Client: What are the target and the starting design, and how do they sit together?

Consultant: The target is a response regulator from Rhodocyclales, possibly just one domain of it: MPSPATILLVDDSRASRMLCASVMRSQRPDLNLLEAGNGEAALEILSTARPDLAVLDMNMPGISGLELAEKIRVSHPDITLALLTANVQEAIQRRAAGLGVRFFRKPIGEAVISDILQLLD

The starting design is an 83-residue minibinder: LSFMGKIRTLQSIFVAAKAELDGHEATLAKGGVSNDEEAYHKEKTTRMRNRLRYLLAKTDELMGQKVTPELIDLKAAILKALA

Modelled complex:
């Protein structure tokens, strides 16, 4: 059997990561999920693992999800990136598009997660 | 995931979300944070309340399939947290 897809979830909220994981597994039961509570932890994980998809929350203490995406693009240009945000300012959308990062609007629900998981296809 | 597994998952998410909501609200009530920190905590408070509303909807969805004491208790706890 092919190896299950690996997704890195980066969000400073444990509740949000648990909810996202629950919805993802309900749609694809055999996903491998890696979790990070901040950008530094995410970069540490990326030094030893290579997920197929990283899902980044925009609003985190320390570096933002967009700043993290910029760093990941430099060091791991082939990882598929999804950025979750409640904020839809045009400047942020343009920066995300310039990095080749797919932008998804909160709140997280089944439809948004389905769209994110389609990035693995 | 079994029906009871779905309930346990919702319960676990609720516990985490309630704890995070309480923490952000306590920080805001205490004060003494920068404008950027205040904005961060306010946004997270809004997010956690939206999370609780999502859990309420999912709890109601499961109750539509089967009413259990666990779901009744969970719904009451979510409504209390949102009050």
């Amino acid at each position: 059997m092919p190896s299950p897809a690996t997704i890195l979830l980066v969000d400073d909220s444990r509740a949000s990561r648990m909810l996202c994981a629950s919805v993802m597994r309900s749609q694809r039961p055999d996903l491998n999920l890696l979790e990070a509570g901040n950008g530094e932890a995410a970069l540490e994980i990326l030094s030893t693992a290579r997920p197929d998809l990283a899902v980044l929350d925009m609003n985190m203490p320390g570096i933002s999800g967009l700043e993290l995406a910029e760093k990941i693009r430099v060091s791991h240009p082939d990882i598929t990136l999804a950025l979750l945000t409640a904020n839809v300012q045009e400047a942020i959308q343009r920066r995300a598009a310039g990095l080749g990062v797919r932008f998804f609007r909160k709140p997280i629900g089944e439809a948004v997660i389905s769209d994110i998981l389609q990035l693995l296809d | 995931l079994s029906f009871m597994g779905k309930i346990r998952t919702l319960q676990s998410i609720f516990v985490a979300a309630k704890a995070e909501l309480d923490g952000h609200e306590a920080t805001l009530a205490k004060g003494g944070v920068s404008n950027d920190e205040e904005a961060y905590h306010k946004e997270k408070t809004t997010r956690m309340r939206n999370r609780l509303r999502y859990l309420l909807a999912k709890t109601d969805e499961l109750m539509g399939q089967k009413v259990t004491p666990e779901l009744i208790d969970l719904k009451a706890a979510i409504l209390k947290a949102l009050a």

Its first helix lies against target residues S13 to L19. Its second reaches target D12, D57, N59 and K106 with charged and polar side chains, then runs past L19 to E110. All structures and binding effects here are predicted, not measured. Each variant is compared with the baseline, the best design so far.

Client: What does K58S do in the binder's second helix?

Consultant: K58 forms a salt bridge with target E110. With serine, predicted affinity is much lower, and no reliable binding pose emerges. Serine is short and uncharged, so losing that pairing is the likely cause.

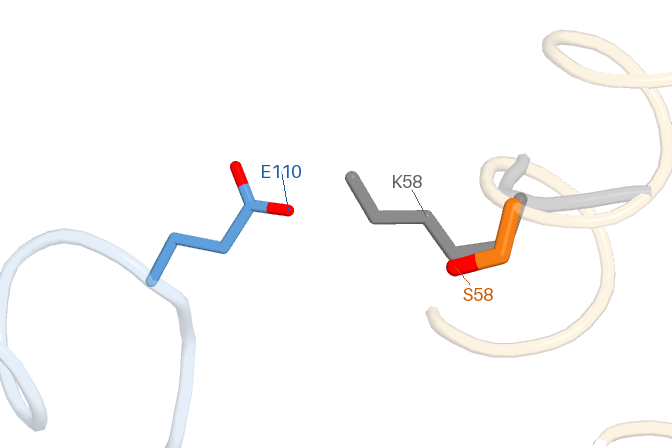
K58S near target E110, overlaid on the baseline pose, with the old side chain gray, the new one orange and target residues blue. Throughout, dashed lines are the polar contacts of just the one model drawn; the text goes by what most predictions agree on, which may be fewer bonds.

Client: What about I13V, E20A and M48Y together?

Consultant: In the first helix, I13 rests against target M18 and L19, while E20 hydrogen-bonds to target S13 and the backbone of R14 and A15. M48, in the second, grazes target S13, A15 and S16. The combination is expected to reduce affinity sharply, and its placement is uncertain. Alanine cannot make glutamate's hydrogen bonds, though any of the three mutations could contribute.

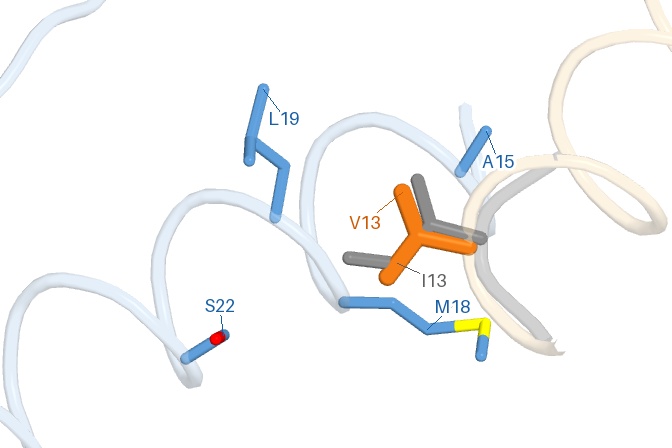
I13V overlaid on the baseline pose, near target M18 and L19.

Client: And I13L, A17D and E20Y?

Consultant: These alter the same I13 and E20 contacts, plus A17, which just brushes target A15. Predicted affinity is far lower, with no dependable pose. Tyrosine may fit poorly in glutamate's place, but its effect isn't separable here.

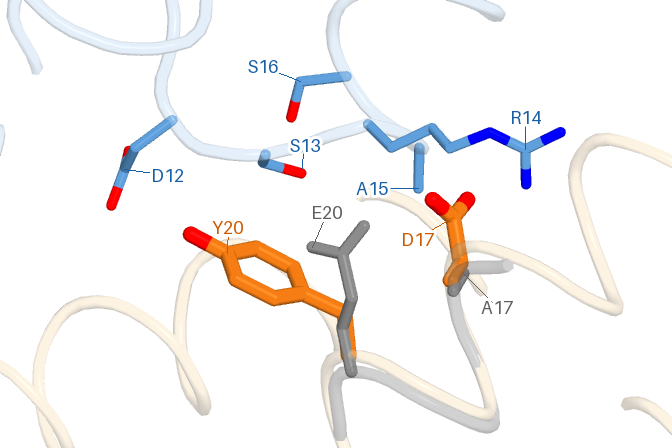
E20Y and A17D overlaid on the baseline pose, near target S13, R14 and A15.

Client: What does E20T do alone?

Consultant: It replaces the carboxylate held by target S13, R14 and A15. A large drop in affinity is predicted, and the pose is unresolved. Glutamate probably caps the start of a target helix, accepting hydrogen bonds from exposed backbone NH groups. Threonine lacks both its reach and its charge.

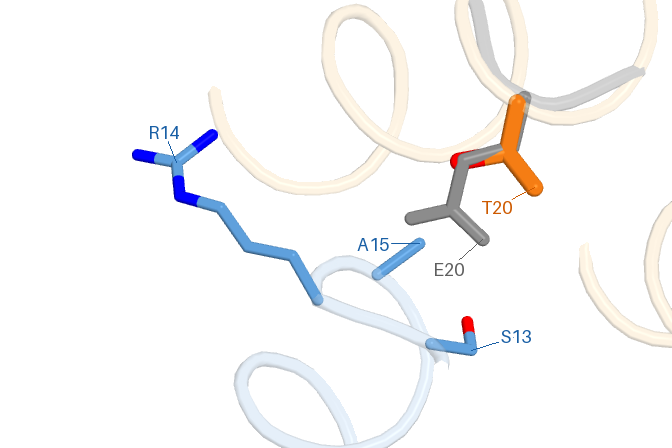
E20T overlaid on the baseline pose, beside target S13, R14 and A15.

Client: How about E20P, R47P and Y54N?

Consultant: Besides E20, these replace two second-helix residues: R47, which pairs with target D57 but presses against positively charged K106, and Y54, which lies on target L19. Predicted affinity is much lower, without a trustworthy pose. Prolines may disrupt both helices, on top of removing contacts.

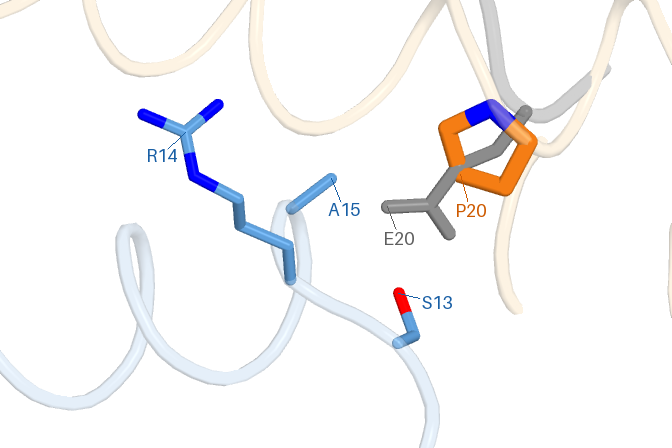
E20P overlaid on the baseline pose, near target S13, R14 and A15.

Client: What happens with I13M, E20Q and M48S?

Consultant: They change the packing against target M18 and L19, the apparent helix cap and a glancing contact near target A15. They are expected to reduce affinity greatly, and no convincing pose results. Glutamine keeps glutamate's length without its charge, which may matter, but the other mutations cloud that inference.

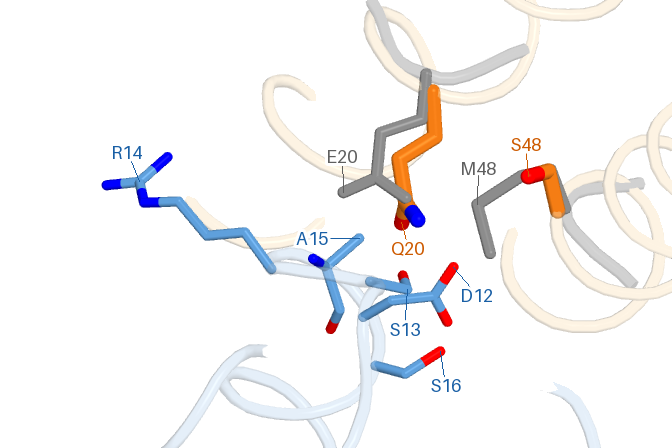
E20Q and M48S overlaid on the baseline pose, near target D12 through S16.

Client: And Y54W by itself?

Consultant: The tyrosine ring sits on target L19. With tryptophan, predicted affinity is lower and the binding geometry is uncertain. The larger ring may be awkward to accommodate.

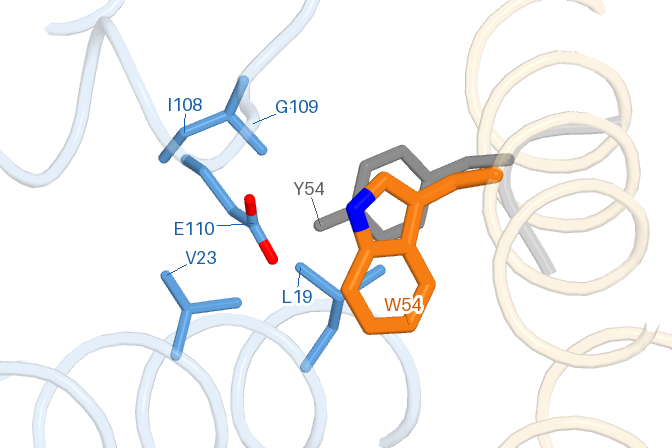
Y54W with target L19, V23 and E110.

Client: What about A16V, M48H and Y54F?

Consultant: A16, in the first helix, touches target A15, which M48 grazes, and Y54 contacts target L19. The trio is expected to reduce affinity. With no reliable pose, the contacts can't show which mutation is responsible.

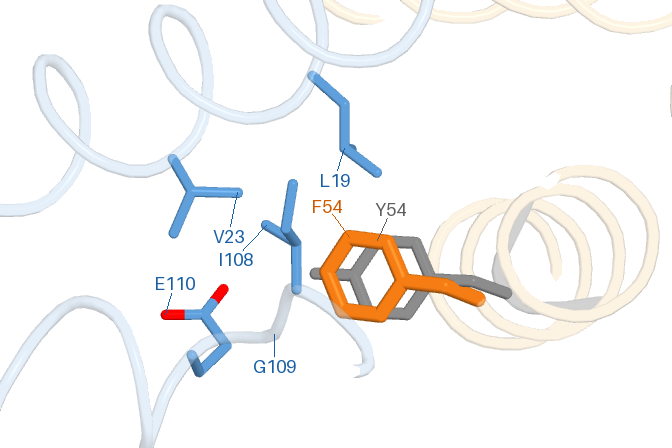
Y54F with target L19, V23 and E110.

Client: How do T9V, A16V and R47D fare?

Consultant: T9, in the first helix, skims target S22. A16 touches target A15, and R47 sits between target D57 and K106. Predicted affinity is much higher, and this variant becomes the baseline.

V9 still only skims the target, but V16 now packs against its R14, A15 and M18. D47 forms a salt bridge with target K106, although it lies near negatively charged D57. Binder E43 also gains contact with target A86, and binder K44 pairs with target D11 while nearing K106. Fuller packing and relief of the arginine's repulsion plausibly help, but no mutation is isolated.

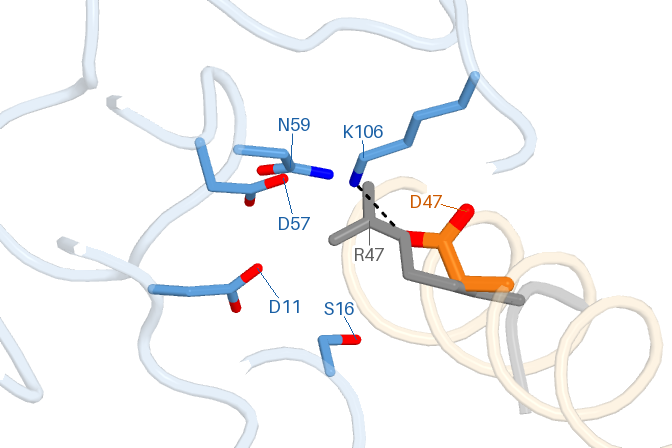
R47D with target D11, D57, N59 and K106.

Client: What does E20Y do on this baseline?

Consultant: E20 still bonds to target S13 and the neighboring backbone. The mutation is expected to reduce affinity steeply, leaving the pose in doubt. A bulky, neutral ring seems a poor substitute for a capping carboxylate.

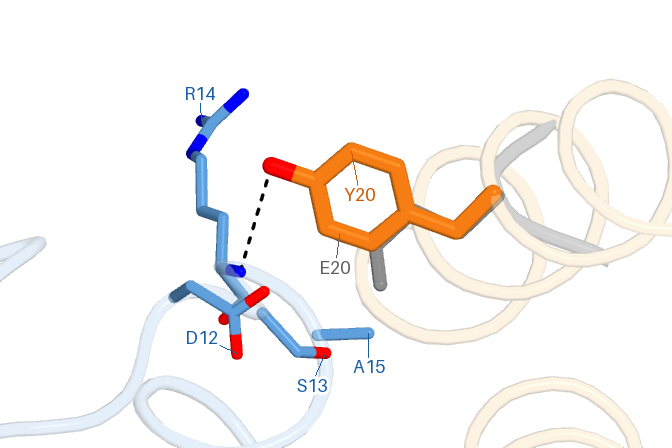
E20Y with target D12, S13, R14 and A15.

Client: And E20G, Y40H and R51K?

Consultant: Along with the cap, these change second-helix Y40, which hydrogen-bonds to target D12 and touches N59 and P61, and R51, which bonds to target S16 and contacts L19 near K106. Predicted affinity is lower. G20 makes no consistent contact, and H40 bonds to target N59 instead of D12. K51 keeps the bond to target S16 and packs against A15, S16 and L19. Losing the cap may outweigh that packing.

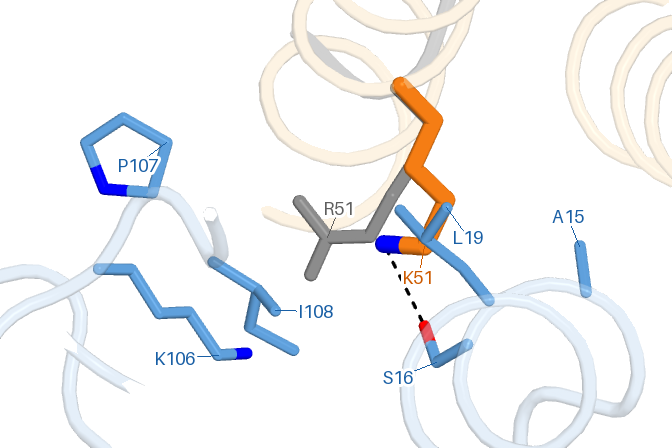
R51K with target A15, S16, L19 and K106.

Client: What about I13E, E20D and E43D?

Consultant: I13 contacts target M18, E20 supplies the cap, and second-helix E43 hydrogen-bonds to target N59 and touches A86. Predicted affinity is far lower, and no clear pose emerges. The shorter aspartates may not reach their partners, and I13E puts a charge against a nonpolar patch.

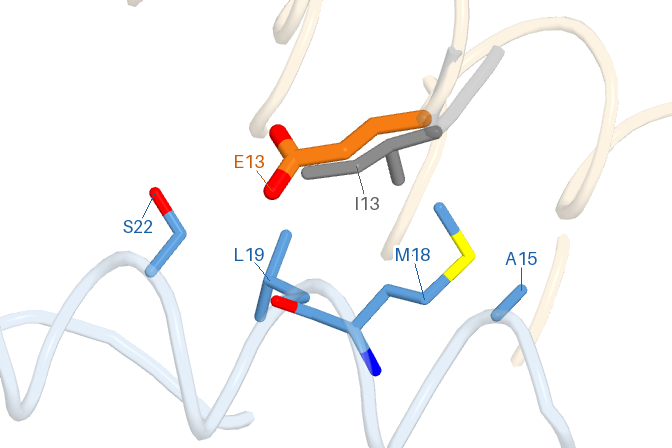
I13E overlaid on the baseline pose, near target M18 and L19.

Client: And E20F alone?

Consultant: It replaces the side chain bonded to target S13, R14 and A15. A large loss of affinity is expected, with the binder's placement unsettled. Phenylalanine has no polar group to take over those bonds.

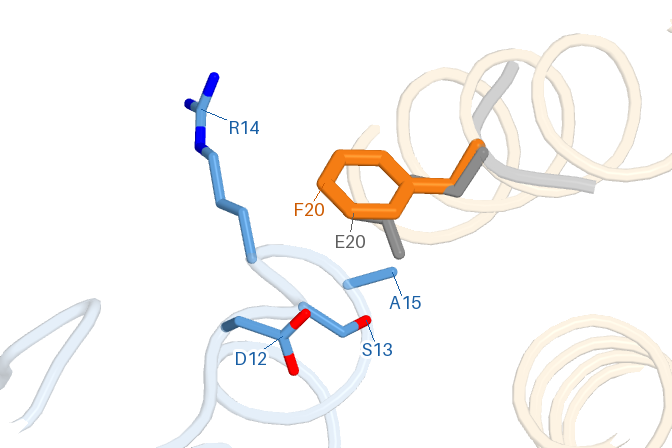
E20F with target D12, S13, R14 and A15.

Client: What does Y54F do on its own?

Consultant: In this baseline, Y54 lies against target L19, V23 and G109. Predicted affinity is essentially unchanged, so the baseline stays. Phenylalanine keeps those contacts and adds target E110, suggesting that the hydroxyl contributes little.

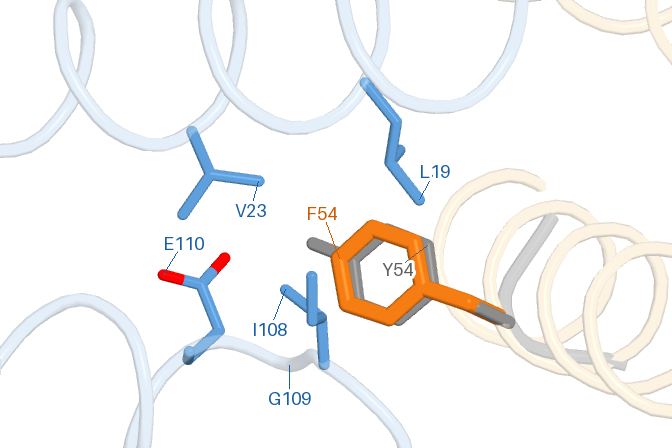
Y54F with target L19, V23, G109 and E110.

Client: How about D47W, M48R and N50F?

Consultant: D47 pairs with target K106, M48 now rests on target A15, and nearby N50 touches target P107. Together the mutations are expected to reduce affinity substantially. W47 packs against target A86, K106 and P107 without a salt bridge, R48 only brushes target S13, and F50 finds no lasting partner. Binder K44 also loses target D11, and binder E43 and Y54 lose some packing. The added bulk may shift the second helix.

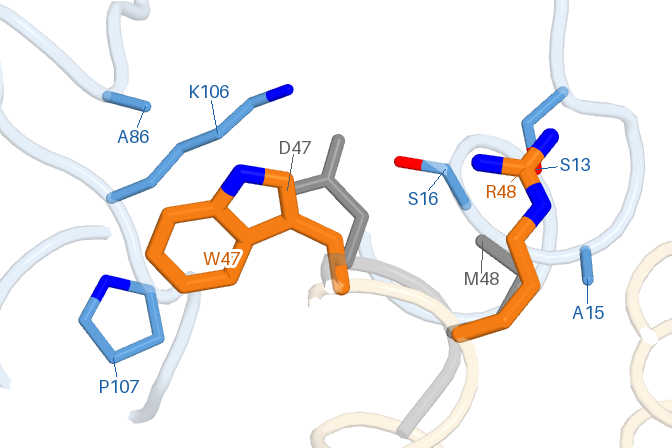
D47W and M48R with target S13, A15, K106 and P107.

Client: What happens with R51I?

Consultant: R51 hydrogen-bonds to target S16 and touches L19, with its positive charge close to K106. The mutation is expected to enhance affinity, and it joins the baseline. Isoleucine gives up the hydrogen bond but packs against target A15, S16 and L19. A compact, nonpolar side chain probably suits this patch while removing repulsion, even though binder E43 now sits near like-charged target D57.

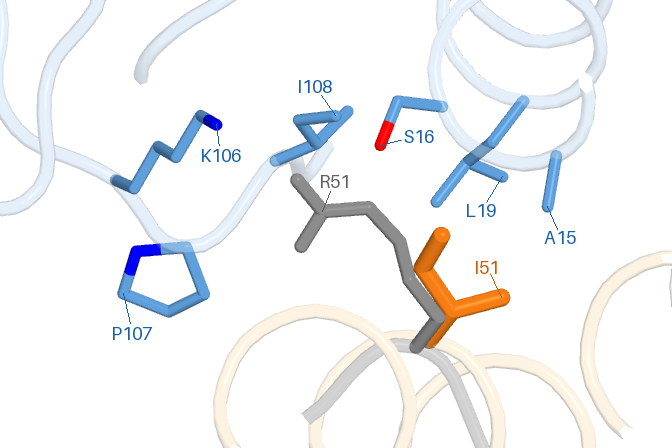
R51I with target A15, S16, L19 and K106.

Client: And D47N, M48L and Y54N?

Consultant: D47 pairs with target K106, and M48 touches target A15. Y54 covers target L19, V23 and G109 and now hydrogen-bonds to E110. Predicted affinity is about the same, and the baseline is kept. N47 and L48 make only glancing contacts, N54 retains just target L19, and binder K44 loses target D11. The contacts don't explain this tolerance, though asparagine does avoid aspartate's repulsion from target D57.

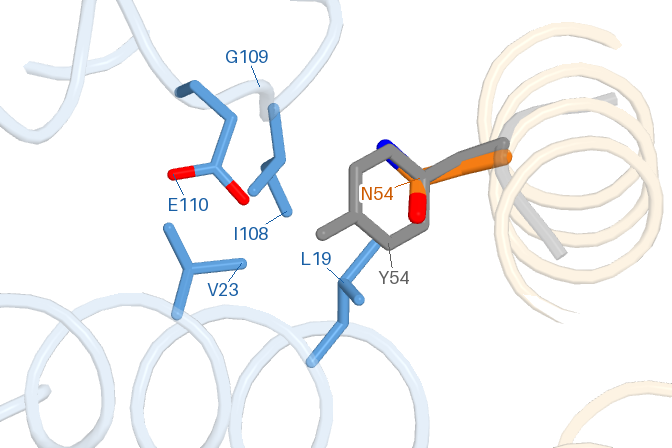
Y54N with target L19, V23, G109 and E110.

Client: What about A17F, M48K and Y54R?

Consultant: A17 grazes target A15, M48 rests on it, and Y54 spans target L19 to E110. Predicted affinity is much lower. F17 packs against target A15 and L19, K48 bonds to target S13, and R54 contacts target P107 instead. Binder I51 loses target A15, and binder K44 loses target D11. Crowding and added positive charge may both contribute.

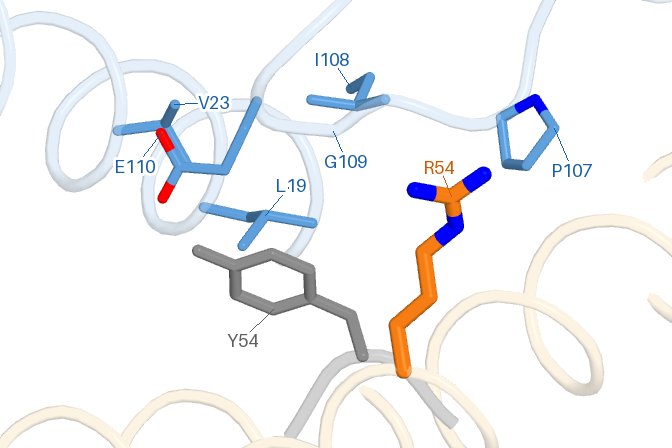
Y54R with target L19, V23, P107 and E110.

Client: Which design is best overall?

Consultant: The one carrying T9V, A16V, R47D and R51I. Its predicted affinity is far higher than the starting design's, and its interface is modelled with confidence: LSFMGKIRVLQSIFVVAKAELDGHEATLAKGGVSNDEEAYHKEKTTDMRNILRYLLAKTDELMGQKVTPELIDLKAAILKALA

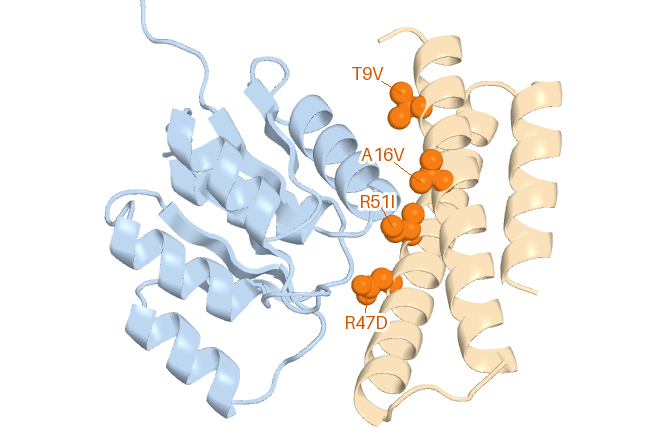
The final complex, with the target pale blue, the binder pale orange and side chains that differ from the start as orange spheres.

Client: So what does this target want from a binder?

Consultant: The predictions favor glutamate at binder position 20 to cap the target helix at S13 to A15, and lysine at 58 to pair with target E110. They favor compact nonpolar side chains, I13, V16 and I51, against the target's A15, M18 and L19 patch, though only I51 is supported by a single mutation.

Binder Y40, E43 and K44 supply polar contacts around target D11, D12, D57 and N59. At binder position 47, aspartate suits target K106, but asparagine is tolerated in combination, so that salt bridge appears dispensable. Position 54 accepts tyrosine or phenylalanine, and asparagine in that same combination.

Avoid replacing binder E20 or K58, or placing tryptophan at 54. Positive charge near target K106, prolines within the helices and extra bulk around binder positions 47 to 50 also look unfavorable, though that evidence comes mostly from combined mutations.